# Shaping a minibinder against a PIN family toxin

A protein surface that mixes greasy side chains with charged ones poses a chemical problem: a binder has to cover the hydrocarbon without cutting polar groups off from water and leaving them unpartnered. The site here, on a PIN family toxin from a toxin-antitoxin system of Cyanophyceae, is such a surface.

Target sequence, possibly one domain of the protein: MRIVLDVNVWISGLLWRGVPKKLLDLAQDGIVIIVISEPILSELEEVLAREKFQSRMRLLGITTEELMTSASQLSENCIPTSVNVPQLRDPDDAMILGTAIAAKATAIISGDLDLVVLEEFRGIPILTPTSFLANFSG

Starting minibinder, 68 residues: SEEEREAALRRLRRRIERLRERAERGEADERGVFAVFFFALSLYMNGIIDGEEFQAYLREIREIAARQ

In silico complex, binder last:
């Protein structure tokens, strides 16, 4: 089962307890395959540079490099497909969708309501972390 | 549960010692180092270990990594 995570799901799973962390644990255990792309990795690194996340990393005693390496080691890299989605205003959403198409992903995992409201993109369901994990608990 | 917690800690200790033994034999294992790092982080984020315990494990893992 191949999944693509938006950047905020990555941030939440890398830095805090909670439901997004459970997705990363599934990937560590080899139960799911997270697919990532260079644009997603670049955005993740850029977001981690923000002061509130740097402050969190200092409290945890970990580095940006350690987290970026963890994300890469948890994931398969792919080259995203270019997609045009006029209803989406955020170009970062297009890179998530383009990665999911290229990966032939089974699901896109997002907490962003603008993505989740689409329900699917080209047959790929867009789910919250909670909704996705409910299928594993059942 | 406390049993699941203790089992997880035994696994983490065992994996660290295996990494150390490999490093002492001159066998670099960069993937293994990051896998054990992420496992320790997962235990901390899931509340299995506290911050002091996590930092102690990180020191050991980072020391092993520095020898490779």
């Amino acid at each position: 089962m191949r999944i693509v995570l938006d950047v905020n799901v990555w941030i939440s799973g890398l830095l805090w307890r909670g439901v997004p962390k459970k997705l990363l644990d599934l990937a560590q255990d080899g139960i799911v395959i997270i697919v990532i792309s260079e644009p997603i990795l670049s955005e993740l690194e850029e977001v981690l540079a923000r002061e509130k996340f740097q402050s969190r990393m200092r409290l945890l005693g970990i580095t940006t490099e350690e987290l970026m390496t963890s994300a890469s080691q948890l994931s398969e890299n792919c080259i995203p497909t270019s997609v045009n989605v006029p209803q989406l205003r955020d170009p970062d959403d297009a890179m998530i969708l383009g990665t999911a198409i290229a990966a032939k992903a089974t699901a896109i995992i997002s907490g962003d309501l603008d993505l989740v409201v689409l329900e699917e993109f080209r047959g790929i369901p867009i789910l919250t972390p909670t909704s996705f994990l409910a299928n594993f608990s059942g | 549960s406390e049993e699941e917690r203790e089992a997880a800690l035994r696994r983490l200790r065992r994996r660290i010692e295996r990494l150390r033994e490999r490093a002492e034999r001159g066998e670099a294992d960069e993937r293994g180092v990051f896998a054990v790092f992420f496992f320790a982080l997962s235990l901390y984020m899931n509340g299995i270990i506290d911050g002091e315990e996590f930092q102690a494990y990180l020191r050991e893992i980072r020391e092993i990594a520095a020898r490779q």

All structures and outcomes here come from computation, so they are plausible but have not been measured. Each design is compared with the parent sequence, the best so far, and its substitutions carry forward only if it ranks higher.

## The end of helix 2

What do S42E and Y44F do together?

Prediction: The design ranks far lower, with no reliable bound arrangement. In the parent, Ser42 hydrogen bonds to target Lys21 and Asp25, while Tyr44 rests on target Leu60. Glutamate may be repelled by Asp25, but the two substitutions cannot be separated.

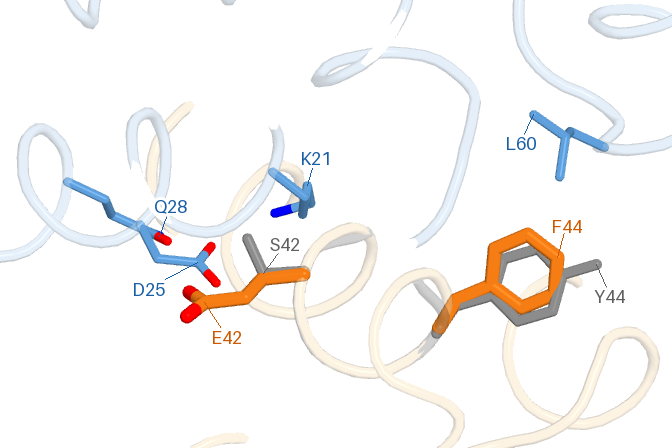
S42E and Y44F overlaid on the parent's pose near target Lys21, Asp25 and Leu60, with old side chains gray, new ones orange and target residues blue. Throughout, dashed lines are the polar contacts of just the one model drawn; the text goes by what most predictions agree on, which may be fewer bonds.

How does N46D fare?

Prediction: Predicted affinity rises, and N46D is kept. Asn46 only grazes target Arg17 and Asp25, whereas aspartate forms a salt bridge with target Lys21. That attraction apparently outweighs the like charge of nearby Asp25.

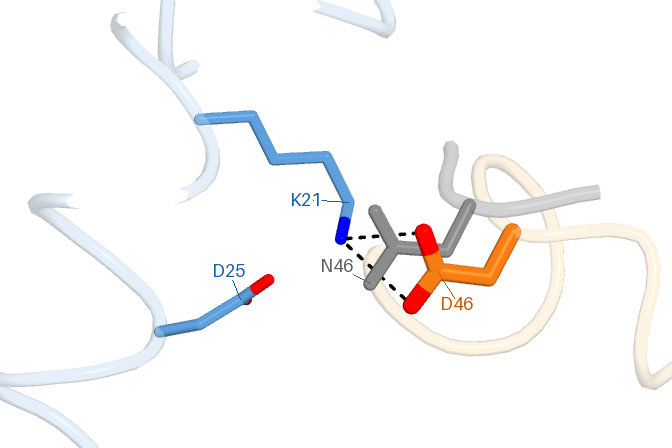
N46D beside target Lys21 and Asp25.

## Along helices 2 and 3

Does E30L make a difference?

Prediction: It ranks about level, so the parent stays. Glu30 has no steady partner, and leucine merely brushes target Gln73. New contacts from binder Arg31 and Leu41 bring no clear benefit.

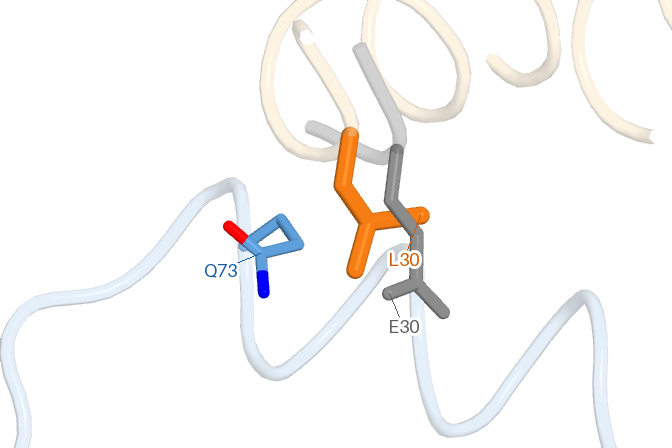
E30L beside target Gln73.

What about F54L with L58I?

Prediction: The pair underperforms in silico, and its placement is uncertain. In the parent, Phe54 lies against target Ile62, and Leu58 skims target residues 60 to 62. Losing the ring may loosen this packing, though either substitution could be responsible.

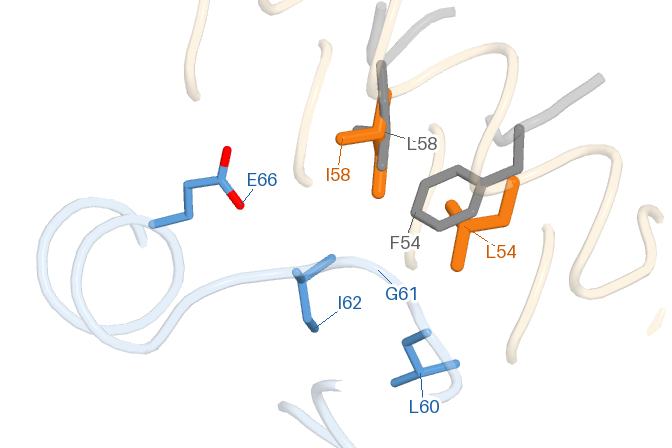
F54L and L58I near target Leu60, Gly61 and Ile62.

## The aromatic rings

What comes of adding a hydroxyl with F38Y?

Prediction: It is predicted to improve binding and joins the parent sequence. The ring still meets target Leu24, Gln28 and Leu74, gives up Leu14, and now hydrogen bonds to Asp25. Tyrosine seems to suit a greasy patch with an acidic rim. Binder Leu41 also reaches target Leu60.

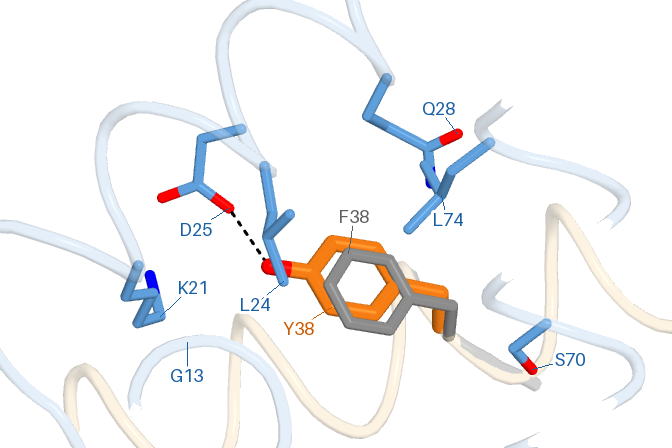
F38Y among target Leu24, Asp25, Gln28 and Leu74.

And the same change next door, F37Y?

Prediction: Predicted affinity falls steeply. Phe37 sits against target Ile62 and Glu66, but the tyrosine design has no dependable pose. A hydroxyl may be costly to bury here.

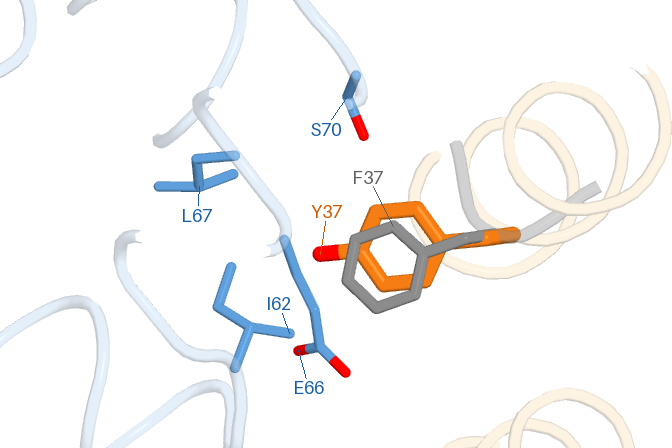
F37Y near target Ile62 and Glu66.

How does a third ring respond, in F34Y?

Prediction: This design outperforms its parent in silico and replaces it. Phe34 contacts target Glu66, Thr69 and Gln73, while tyrosine keeps only the first two. The contacts do not explain the gain.

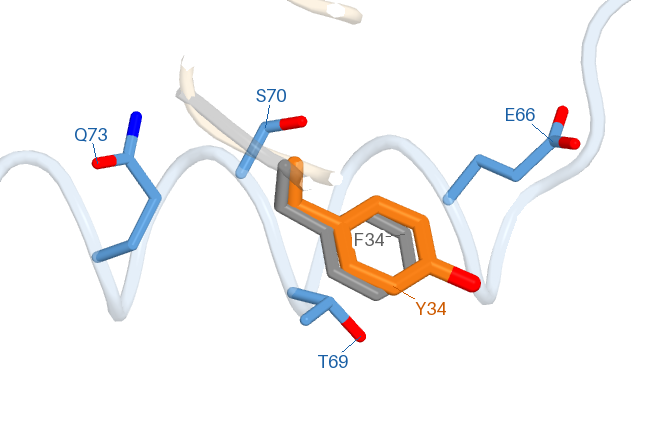
F34Y beside target Glu66, Thr69 and Gln73.

What does the larger ring of F37W do?

Prediction: It is predicted to be tolerated, with no clear advantage, and is not kept. Tryptophan retains target Ile62 and Glu66 and adds Leu67 and Ser70, so there appears to be room for extra bulk.

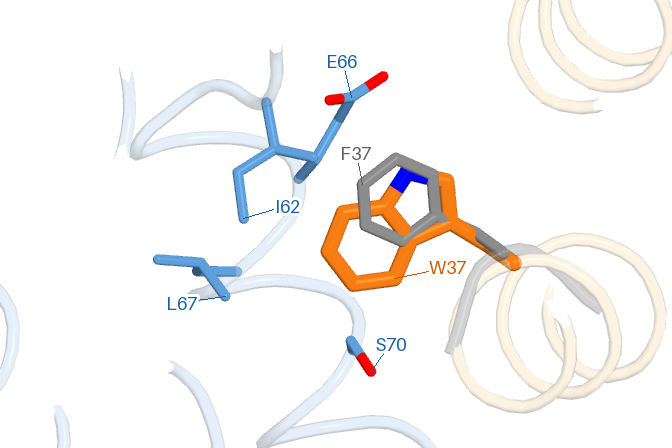
F37W among target Ile62, Glu66, Leu67 and Ser70.

Where does R15I with F54Y land?

Prediction: It ranks lower. In helix 1, Ile15 loses arginine's faint contact with target Gln28. Tyr54 shifts from target Ile62 to Leu60 and hydrogen bonds to its backbone, while binder Gln55 loses its own bond there. This may be a poor exchange, although neither substitution is tested alone.

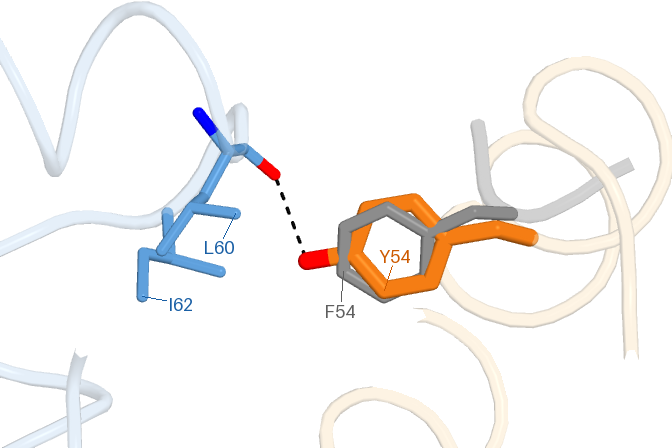
F54Y near target Leu60 and Ile62.

What happens with Y34E and R62N?

Prediction: Together they are predicted to be severely damaging, and no trustworthy pose emerges. In the parent, Tyr34 covers target Glu66 and Thr69, while Arg62 pairs with Glu66 and bonds to the target's Gly61 backbone. Adding an acid and removing a base near Glu66 plausibly creates repulsion.

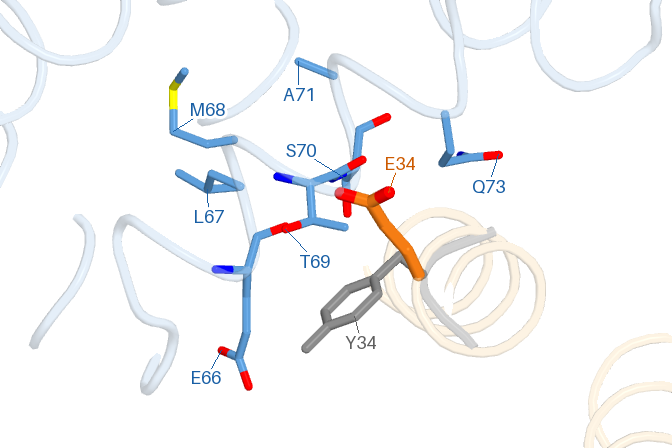
Y34E overlaid on the parent's pose near target Glu66 and Thr69.

## The contact face of helix 2

What is the effect of L41A?

Prediction: Modelled affinity falls sharply, and the binder's position becomes uncertain. Leu41 leans on target Leu60 in the parent, and alanine is probably too short to fill that hydrophobic space.

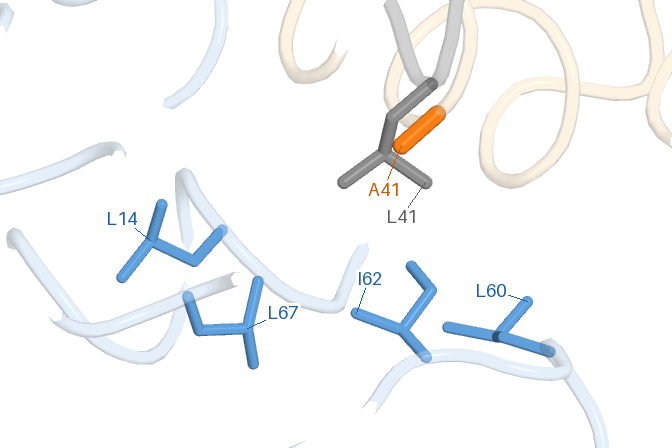
L41A near target Leu14, Leu60, Ile62 and Leu67.

How does the polar swap S42N turn out?

Prediction: It ranks far lower, without a convincing complex. Serine's small hydroxyl bonds to both Lys21 and Asp25 on the target. Asparagine, like glutamate earlier, may be too large to reproduce that geometry.

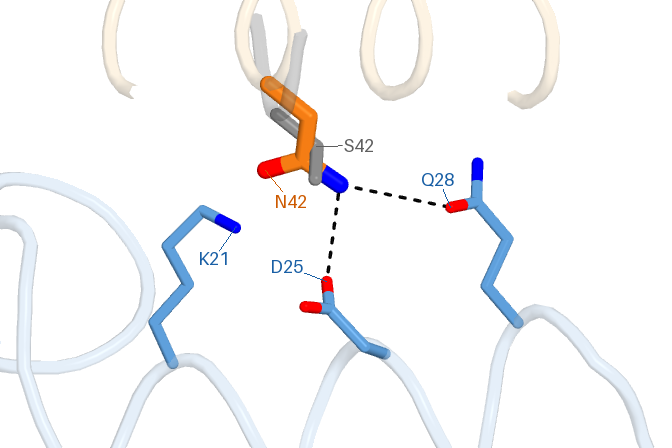
S42N beside target Lys21 and Asp25.

What does F37Y do now that the binder carries Tyr34?

Prediction: Again it is predicted to impair binding greatly. This time a pose is available: tyrosine keeps target Ile62 and Glu66, adds Ser70, and hydrogen bonds to Glu66. Binder Phe39 also gains a backbone bond with target Gln28. These gains do not explain the drop. Since tryptophan fits, the cost of stripping water from the hydroxyl is a likelier cause than bulk.

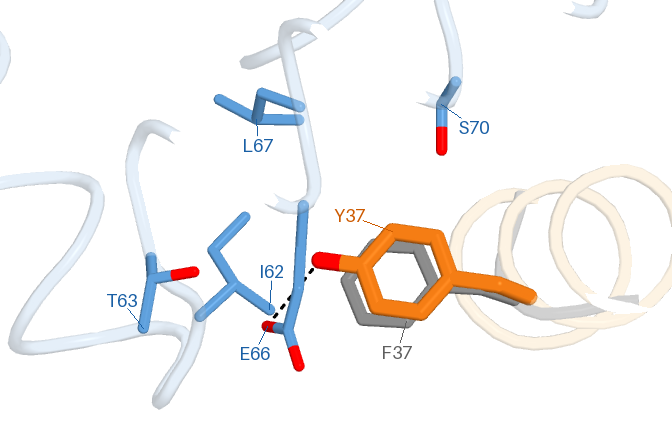
F37Y among target Ile62, Glu66 and Ser70.

What follows from trading a ring for a branched chain, Y38I?

Prediction: The design underperforms in silico. Isoleucine keeps target Gln28 and picks up Ser70, but loses Leu24, Leu74 and the hydrogen bond to Asp25. It presumably lacks the ring's reach as well as its hydroxyl.

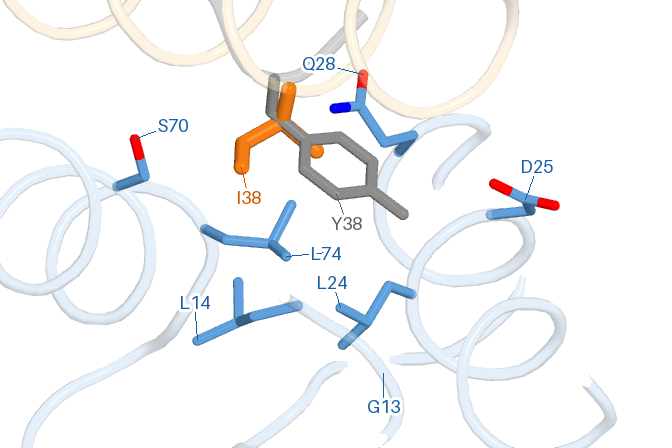
Y38I near target Leu24, Asp25, Gln28 and Leu74.

How do E30L and M45L fare together?

Prediction: The pair is predicted to be advantageous, and both carry forward. Position 30 has no steady contact before or after, and Leu45 meets target Leu15, Trp16 and Lys21 just as methionine does. Binder Leu41 moves from target Leu60 to Ile62. E30L alone is neutral in an earlier parent, which hints that the less flexible leucine at 45 helps, though M45L is never isolated.

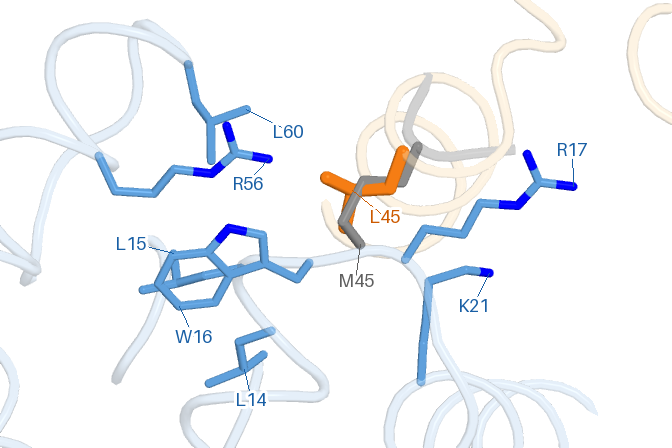
M45L among target Leu15, Trp16 and Lys21.

## Around target Glu66 and Gln28

What does R62P do in helix 3?

Prediction: Predicted affinity falls. Proline loses arginine's salt bridge to target Glu66 and its bond to the Gly61 backbone, and may also strain the helix. Extra packing by binder Leu30, Tyr34 and Leu45 does not appear to compensate.

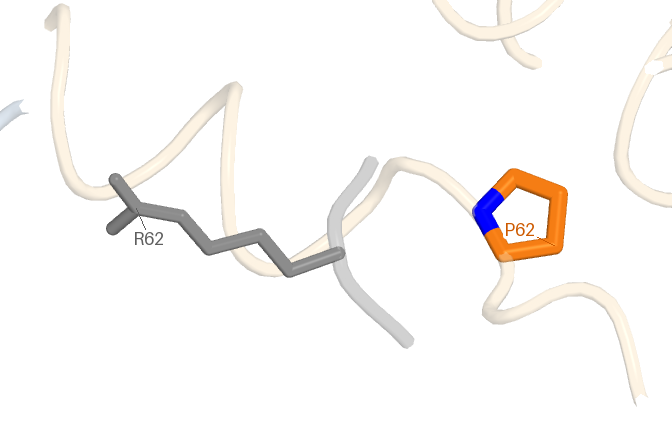
R62P with the parent laid onto the new pose, and no target residue close enough to draw.

Does R15F matter in helix 1?

Prediction: The ranking is essentially unchanged, and Arg15 stays. Arginine only brushes target Gln28 and phenylalanine finds no lasting partner, suggesting a peripheral position.

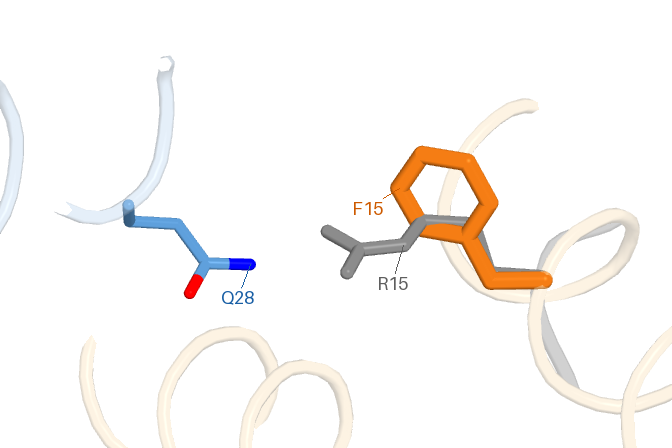
R15F near target Gln28.

What does the added bulk of A35V bring?

Prediction: The design ranks higher and becomes the parent. Ala35's backbone hydrogen bond with target Gln28 gives way to light contacts with Gln28, Gln73 and Leu74. Binder Leu30 now rests on target Gln73, and binder Tyr38 bonds to the backbone of target Lys21, so valine may help by adjusting how the helix sits.

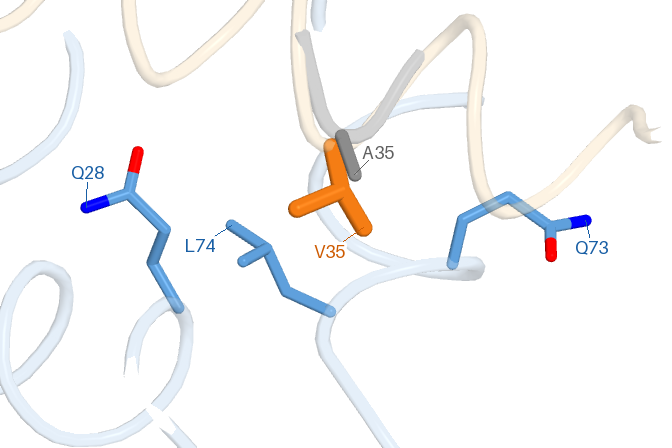
A35V among target Gln28, Gln73 and Leu74.

## The whole interface

The best design carries E30L, F34Y, A35V, F38Y, M45L and N46D. It ranks far above the start, and its interface is predicted with confidence.

Final sequence: SEEEREAALRRLRRRIERLRERAERGEADLRGVYVVFYFALSLYLDGIIDGEEFQAYLREIREIAARQ

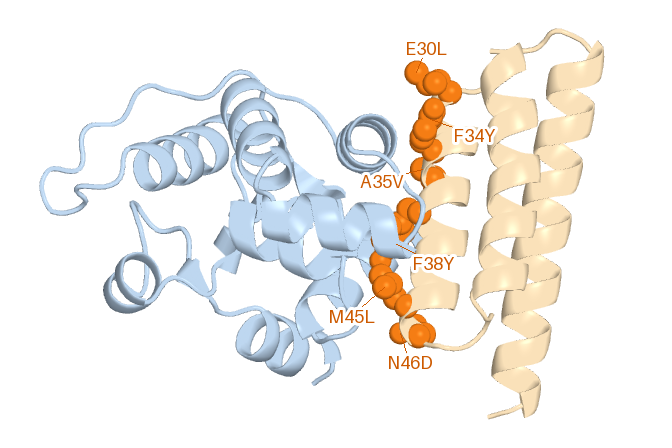
The final complex, with the target pale blue, the binder pale orange and side chains that differ from the start as orange spheres.

The predictions favor an interface carried by binder helix 2. Its hydrophobic center uses Phe37 and Leu41 against target Ile62, and Leu45 against target Leu15 and Trp16. Tyrosine is preferred at 34, and at 38, where it both packs and bonds to target Asp25. Valine suits position 35.

Among polar contacts, they favor a small Ser42 bridging target Lys21 and Asp25, and an acidic Asp46 pairing with target Arg17 and Lys21. Helix 3 supports these with Phe54 on target Ile62, Gln55 bonded to the target's Leu60 backbone, and a basic Arg62 opposite target Glu66.

They argue against tyrosine at 37, isoleucine at 38, alanine at 41, larger residues at 42 and proline at 62. Replacing Phe54 or putting an acid at 34 also looks risky, though that evidence comes only from paired substitutions.